A phenylalanine at the end of a helix, just ahead of a run of three glycines, is the landmark of this site on RuvB, the bacterial helicase that drives Holliday junction branch migration. The binder is an antibody Fv, with each chain numbered sequentially rather than by an antibody scheme. All structures and outcomes here are model predictions, and experiments might show something different.

Target: MDRQILCVLMDKFGGGPVGAASLAVAVGEERQTLEEVHEPYLIQIGFLKRTPQGRVATPHAFKHLGKPLTTGTDQPRLL

Starting design: VH: QVQLVQSGAEVKKPGSSVKVSCKASGYTYANFRINWVRQAPGQGLEWMGRVVLYSGFTDYAEKFKKRVTITADKSTSTAYMELSSLRSEDTAVYYCARNKYGTRGLAYWGQGTLVTVSS VL: EIVLTQSPDFQSVTPKEKVTITCSANSAVDGIYWYQQKPDQSPKLWVHGDNKLASGVPSRFSGSGSGTDFTLTINSLEAEDAATYYCHHVDDLSSTFGGGTKVEIK

Modelled complex:
Amino acid sequence: MDRQILCVLMDKFGGGPVGAASLAVAVGEERQTLEEVHEPYLIQIGFLKRTPQGRVATPHAFKHLGKPLTTGTDQPRLL
Amino acid sequence: QVQLVQSGAEVKKPGSSVKVSCKASGYTYANFRINWVRQAPGQGLEWMGRVVLYSGFTDYAEKFKKRVTITADKSTSTAYMELSSLRSEDTAVYYCARNKYGTRGLAYWGQGTLVTVSS
Amino acid sequence: EIVLTQSPDFQSVTPKEKVTITCSANSAVDGIYWYQQKPDQSPKLWVHGDNKLASGVPSRFSGSGSGTDFTLTINSLEAEDAATYYCHHVDDLSSTFGGGTKVEIK
């Protein structure tokens, strides 16, 4: 499930931002289960962020799954 | 420097199709959504659809869903928009645009491609 | 379906005076992006959905509002601010633009 969540986030939403409801529907999961069961672990291991504009996959998640990242001036700073 | 460079202006007859390209110059990226937005002369901006460059996953505006095909070639960092069954009201400037990581706002825009549909 | 209604369609304003542009959504949205477009140019991202100014945008601009009612303000109009301004909502599955507001120097 956790790998599936990251793949859907990357493949359907370009790594986000995306709302929790939309992500839950796309992965075929209840929103509450996504937010309470899966996201805490993904946030803890540094693969997911909750931002005011929605959920975002981190550069670490892209590298972990072997997916390309943008480079250059538009790359976010890691904080 | 990241830029979006579009193909040149086209003149088309009604009933034909047009395919506009949008290339990200400077490096390859595959995980952002390239949006297509058009603007008829003297009119506002109209969203047509978008594609995730790496996966090819698409979303279409309902108005265009039956006539537009948006595709991507991740190996060349190029997105394409093909509009079929052209009519005179399809005369417009067609833009590609994409977001920066972490925001939905369209931070990068192509130069636009004028498509003129005339008899 | 989200519909964005901008008002006014057109303003002619004396230099140094305040410009106010409104954008109303038919149901609550989580934020509105603003774009500036000059004749024969591509639109430019001007204000983000959290009302922060895009890079290079002068501090005389400000975005405000939430829910259904949003405002772009120019507190002292300069000649280079004459342009058309668009509001924009990006849904996770779609997006929509407002009709635009053309601002001219009187």

That landmark is the target's Phe13, and heavy Arg33 rests against it. Heavy CDR-H1 also follows the target loop from Pro68 to Thr71, while CDR-H2 covers Asp11 and Lys12. CDR-H3 reaches Pro17, Gln53 and the strand at Val56, and light Asp92 hydrogen bonds to Gly19 and Ser22. Each trial makes one or more swaps in the current lead and is compared with it.

Is light A54E harmful or helpful to the complex?

Prediction: Helpful. Neither alanine nor glutamate at this CDR-L2 position keeps steady contact with the target, so the contacts do not explain the gain. The swap is carried forward in the current lead.

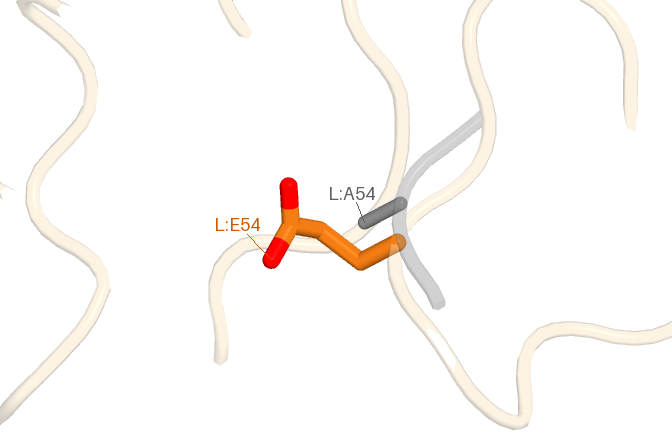
Light A54E, with no target residue near enough to draw; close-ups show the old side chain in gray, the new in orange and target residues in blue. Dashes in these pictures mark polar contacts in a single prediction; only those that persist from model to model count as bonds in the text.

How would binding shift with heavy R33P?

Prediction: It would likely weaken sharply. Arg33 in CDR-H1 lies against the target's Phe13, and with proline there the model cannot place the antibody reliably. Proline lacks arginine's reach and charge and also constrains the backbone, any of which could matter.

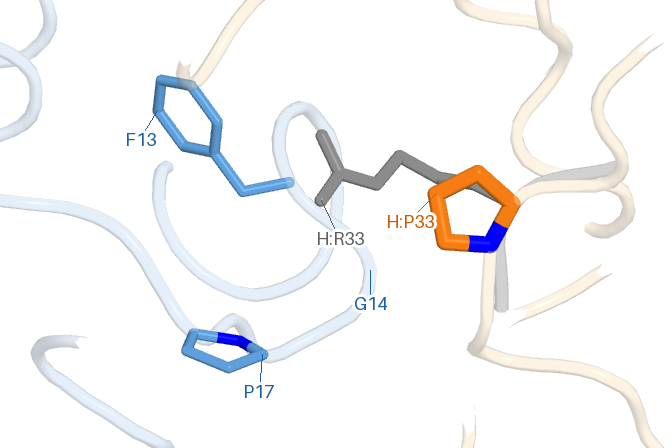
Heavy R33P beside target Phe13, Gly14 and Pro17.

Does binding rise after heavy N31G?

Prediction: No, it falls. In the current lead, Asn31 of CDR-H1 touches the target's Met10 and Phe62 and hydrogen bonds to the Met10 backbone. Glycine only grazes Met10 and Gly14. Losing a small polar side chain that both fills space and bonds probably accounts for the drop.

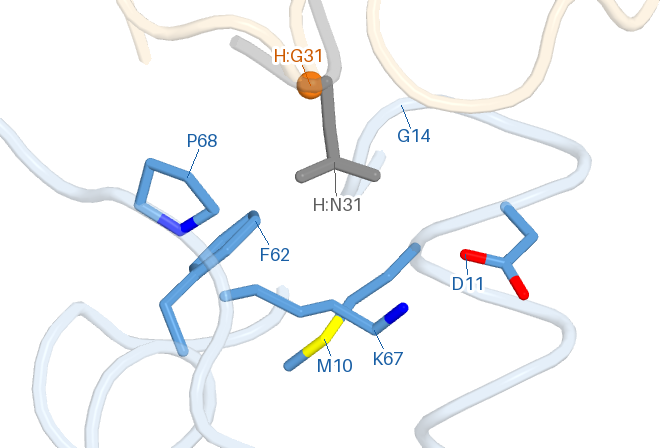
Heavy N31G with target Met10, Asp11, Gly14 and Phe62 among its neighbors.

Does heavy Y29V/F57E/R104Y compromise recognition of the target?

Prediction: Yes, recognition is compromised. Val29 gives up tyrosine's contact with target Leu69 and only brushes Pro68 and Thr70. Glu57 adds a salt bridge to target Lys12, where phenylalanine simply rested. Tyr104 stays against target Pro17 but trades arginine's backbone hydrogen bond at Gln53 for one at Pro17. The blame cannot be divided, but an attractive new salt bridge clearly does not guarantee a better design.

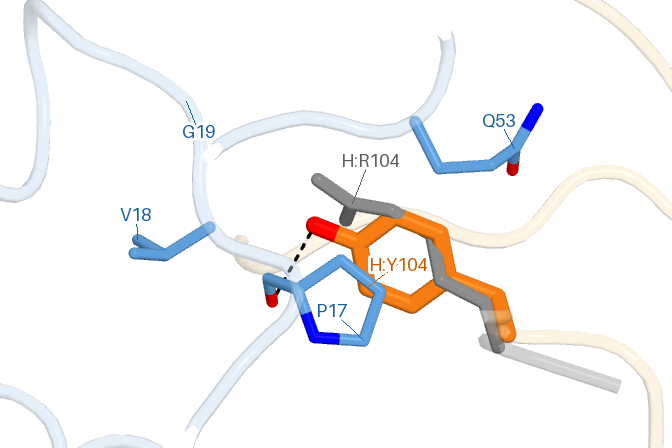
Heavy R104Y near target Pro17, Val18, Gly19 and Gln53.

Does heavy Y27S/T28S with light D92M leave affinity intact?

Prediction: No, affinity drops steeply, and no dependable complex emerges. Heavy Tyr27 only skimmed target Thr70, but Thr28 bonded to it backbone to backbone and leaned on Thr71. Light Asp92, in CDR-L3, hydrogen bonded to the target's Ser22 and Gly19 backbone. Methionine is a poor substitute for that carboxylate, though the heavy swaps may contribute too.

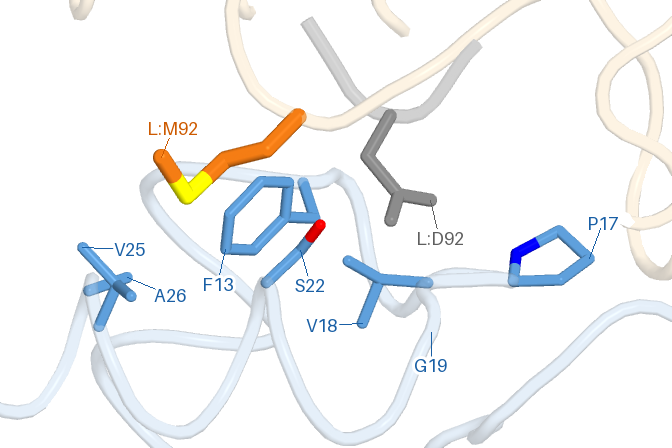
Light D92M among target residues including Val18, Gly19 and Ser22.

Is heavy K100Y with light L93F harmful or helpful?

Prediction: Neither; roughly neutral. Heavy Tyr100 in CDR-H3 meets target Asp74, as lysine did. Light Phe93 settles against target Phe13 and Ser22, where leucine hardly reached Phe13. The extra contact brings no clear benefit, and the current lead stands.

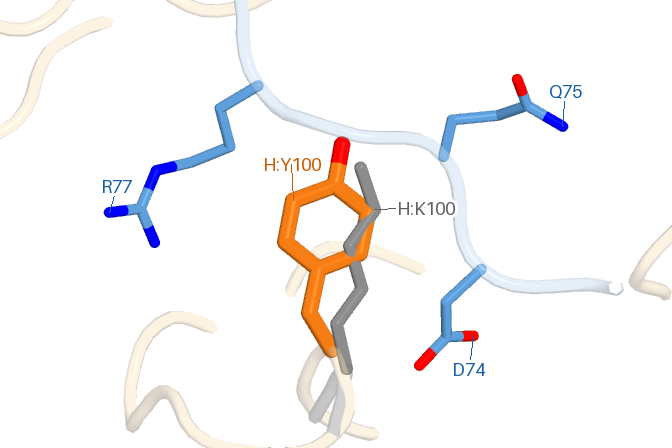
Heavy K100Y near target Asp74, Gln75 and Arg77.

How would binding shift with heavy Y29A/R104Y and light D92V?

Prediction: It would likely weaken a great deal. The model finds no trustworthy arrangement. The swaps remove side chains from separate parts of the site: heavy Tyr29 at target Leu69, heavy Arg104 at Pro17 and Gln53, and light Asp92 at Gly19 and Ser22. Valine cannot make aspartate's side-chain hydrogen bonds, but it is only one suspect.

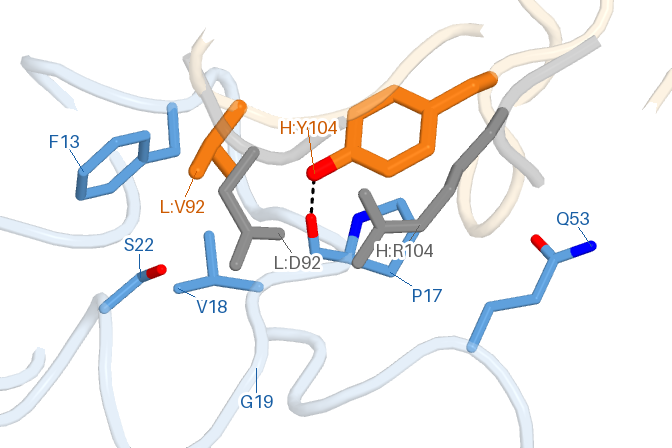
Light D92V and heavy R104Y around target Pro17, Gly19, Ser22 and Gln53.

Does binding rise after heavy Y29M/Y54L/K100Y?

Prediction: No, it falls a long way. Met29 keeps only a faint touch on target Leu69, and Leu54 in CDR-H2 scarcely reaches Pro68, where tyrosine sat snugly. Tyr100 has no lasting contact. Aromatic rings pair well with proline, so a looser hold on the target's Pro68 loop is a plausible cause. New hydrogen bonds from CDR-H3 to target Gln53 do not compensate.

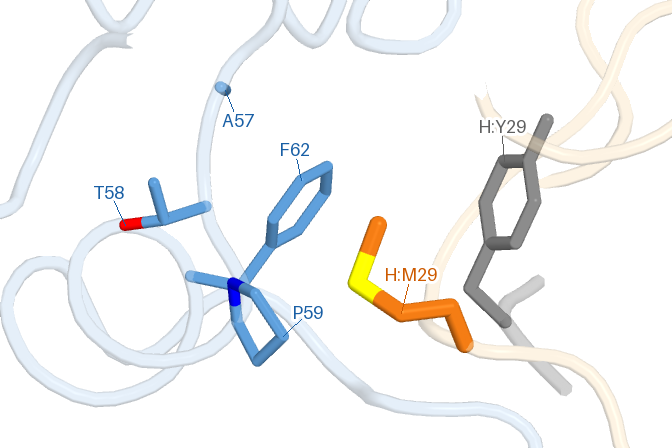
Heavy Y29M, with the old binder laid onto the new pose, near target Ala57, Thr58, Pro59 and Phe62.

Does heavy F32D/R104K/Y108R compromise recognition?

Prediction: Yes, recognition suffers. Phe32 and Tyr108 had only glancing contacts, while Arg104 held the target's Pro17 and Gln53 backbone. None of the replacements engages steadily. The antibody shifts, gaining polar contacts to target Lys12 as heavy Arg33 leaves Phe13. Lysine keeps arginine's charge, yet in this combination it does not keep its contacts.

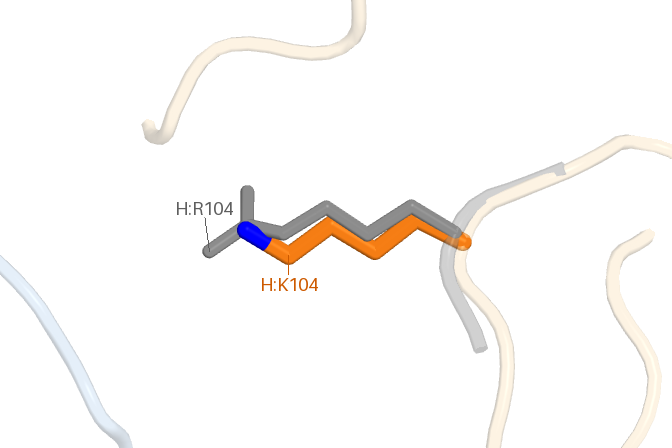
Heavy R104K, with the old binder laid onto the new pose and no target residue near enough to draw.

Does heavy K100Y alone leave affinity intact?

Prediction: Yes, affinity is about the same. Lysine lay against target Asp74, and tyrosine just grazes it. The lysine's positive charge appears dispensable here, but the ring offers no advantage by itself, so the current lead is unchanged.

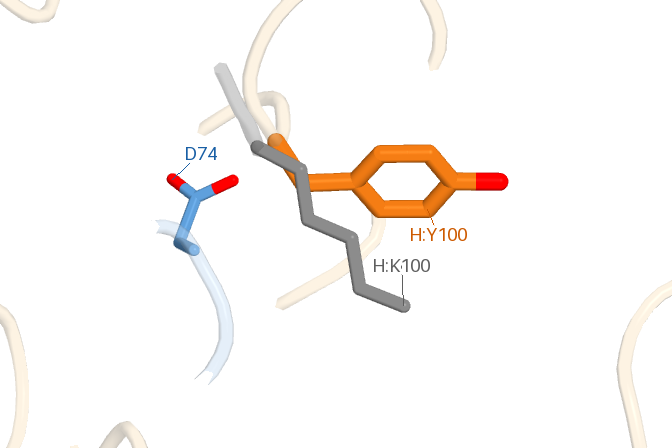
Heavy K100Y beside target Asp74.

Is heavy F57K with light D92F harmful or helpful?

Prediction: Very harmful. The complex no longer takes a reliable shape. Heavy Phe57 had rested on target Lys12, and lysine would bring like charges together there. Light Phe92 puts a bulky nonpolar ring where aspartate bonded to target Gly19 and Ser22. Either could be responsible.

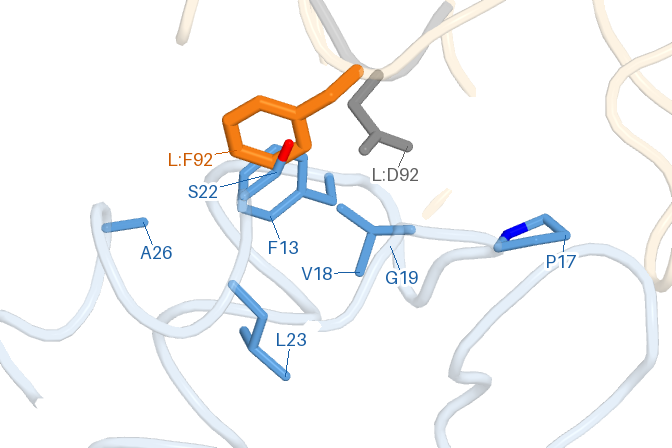
Light D92F, laid onto the earlier design's pose, near target Phe13, Val18, Gly19 and Ser22.

How would binding shift with heavy T28S and light D92S?

Prediction: It would likely weaken greatly. Heavy Ser28 hydrogen bonds to target Thr71 but loses threonine's backbone bond with Thr70. Light Ser92 touches target Phe13 and Ser22 without aspartate's hydrogen bonds. Every replacement of Asp92 so far belongs to a much poorer design, which suggests that the carboxylate matters, although none was tested alone.

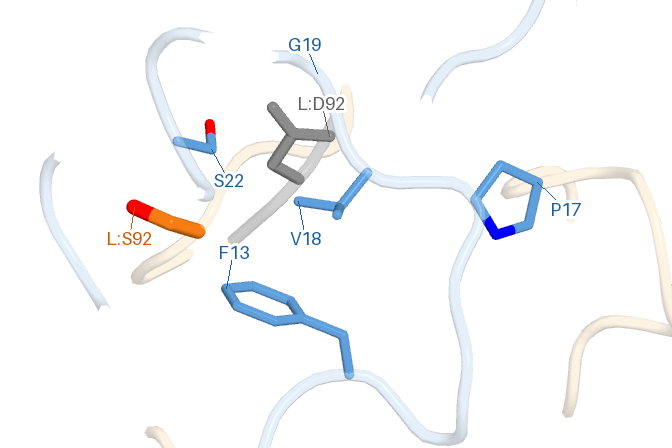
Light D92S near target Phe13, Pro17, Val18, Gly19 and Ser22.

Does binding rise after heavy K100Y/Y108K?

Prediction: Yes, it rises. Tyr100 now hydrogen bonds to the target's Asp74 backbone and lies along Asp74, Gln75 and Pro76. Lys108, like the tyrosine before it, only brushes Asp74. Elsewhere, heavy Asn31 gains target Pro68 and heavy Tyr101 gains Leu69. Since K100Y alone was neutral, Y108K seems to make the difference, at least alongside Tyr100, perhaps by letting the target's tail settle against the ring. Both swaps join the current lead.

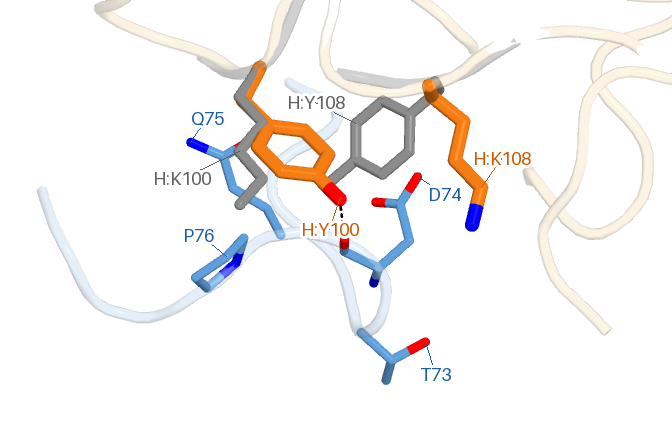
Heavy K100Y/Y108K along target Thr73, Asp74, Gln75 and Pro76.

Does heavy R33H compromise recognition?

Prediction: Yes, severely. Histidine still touches target Phe13, but it lacks the hydrogen bond that arginine makes to that residue's backbone in the current lead. Heavy Val52 also loses target Lys12. Taken with the proline result, this suggests that the position needs arginine's long, charged, hydrogen-bonding side chain.

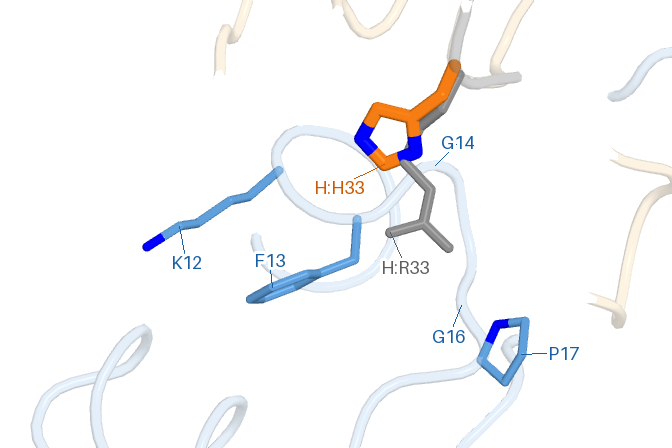
Heavy R33H beside target Lys12, Phe13, Gly14, Gly16 and Pro17.

Does heavy Y27M/Y29I with light L93F leave affinity intact?

Prediction: Affinity actually increases. Heavy Met27 trades tyrosine's contacts with target Thr70 and Asp74 for Pro68. Heavy Ile29 loses a backbone bond to Thr70 but nestles against Pro68, Leu69 and Thr70. Between them, Ala30 gains target Phe62 and Lys67, plus a backbone hydrogen bond with Pro68. Light Phe93 again meets target Phe13 and Ser22. A closer fit of CDR-H1 is a likely reason, though no swap is isolated. All three enter the current lead.

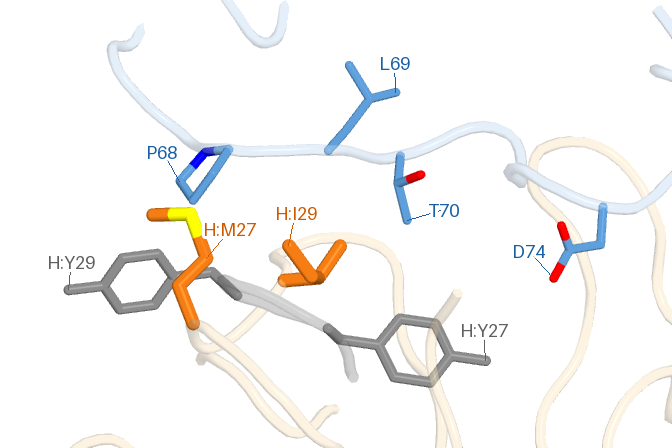
Heavy Y27M/Y29I against target Pro68, Leu69, Thr70 and Asp74.

Is heavy I29Y/K108N harmful or helpful?

Prediction: Harmful. Tyr29 keeps only Pro68 from the stretch of target that isoleucine covered. Heavy Met27 loses Pro68, and Ala30 loses Phe62 and Lys67, despite a new salt bridge from heavy Arg98 to target Asp74. Neither residue at 108 makes steady contact. This fits the idea that isoleucine helps seat CDR-H1, without ruling out an effect of K108N.

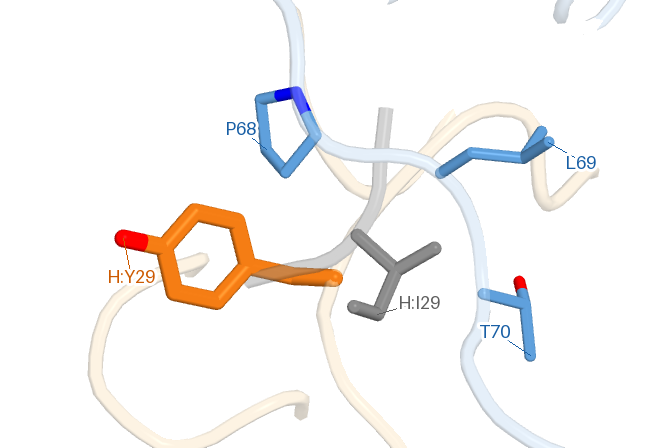
Heavy I29Y beside target Pro68, Leu69 and Thr70.

How would binding shift with heavy M27F/A30G/Y100L?

Prediction: It would likely weaken. Phe27 leaves target Pro68 and just skims Thr71. Gly30 loses alanine's contacts with Phe62, Lys67 and Pro68, and Leu100 touches Asp74 instead of Gln75 and Leu78. The antibody shifts, taking heavy Tyr101 off target Pro59 and Leu69. Glycine's missing methyl and added flexibility may loosen the loop, but the swaps cannot be separated.

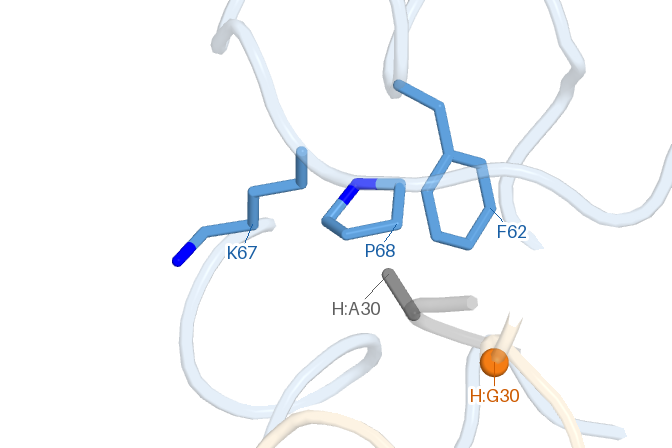
Heavy A30G near target Phe62, Lys67 and Pro68.

The best design overall carries heavy Y27M/Y29I/K100Y/Y108K and light A54E/L93F. It is predicted to be far better than the start, with a confidently modelled interface.

Final design: VH: QVQLVQSGAEVKKPGSSVKVSCKASGMTIANFRINWVRQAPGQGLEWMGRVVLYSGFTDYAEKFKKRVTITADKSTSTAYMELSSLRSEDTAVYYCARNYYGTRGLAKWGQGTLVTVSS VL: EIVLTQSPDFQSVTPKEKVTITCSANSAVDGIYWYQQKPDQSPKLWVHGDNKLESGVPSRFSGSGSGTDFTLTINSLEAEDAATYYCHHVDDFSSTFGGGTKVEIK

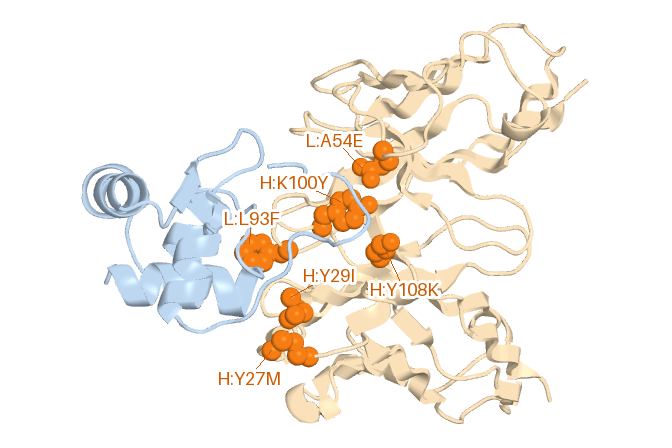
The final complex, with the target pale blue, the binder pale orange and side chains that differ from the start as orange spheres.

Around the target's Phe13, the predictions favor keeping arginine at heavy 33, the clearest single requirement. They also favor asparagine at heavy 31, near Phe62, and aspartate at light 92 to bond with Gly19 and Ser22. The best design retains heavy Val52, Ser55 and Phe57 over target Asp11 and Lys12, along with heavy Arg104 at Pro17 and Gln53.

Along the target's Pro68 loop, the predictions favor a close, largely nonpolar fit from heavy Met27, Ile29, Ala30 and Tyr54. Heavy Tyr101 spans target Val56, Pro59 and Leu69, and heavy Tyr100, favored together with Lys108, meets the target's tail. Light Glu54 is favored for reasons the contacts do not reveal.

The predictions argue against proline or histidine at heavy 33 and glycine at heavy 31. Less directly, because those swaps came in groups, they discourage replacing light Asp92, heavy Phe57 or heavy Arg104, and trading a snug fit for an extra salt bridge.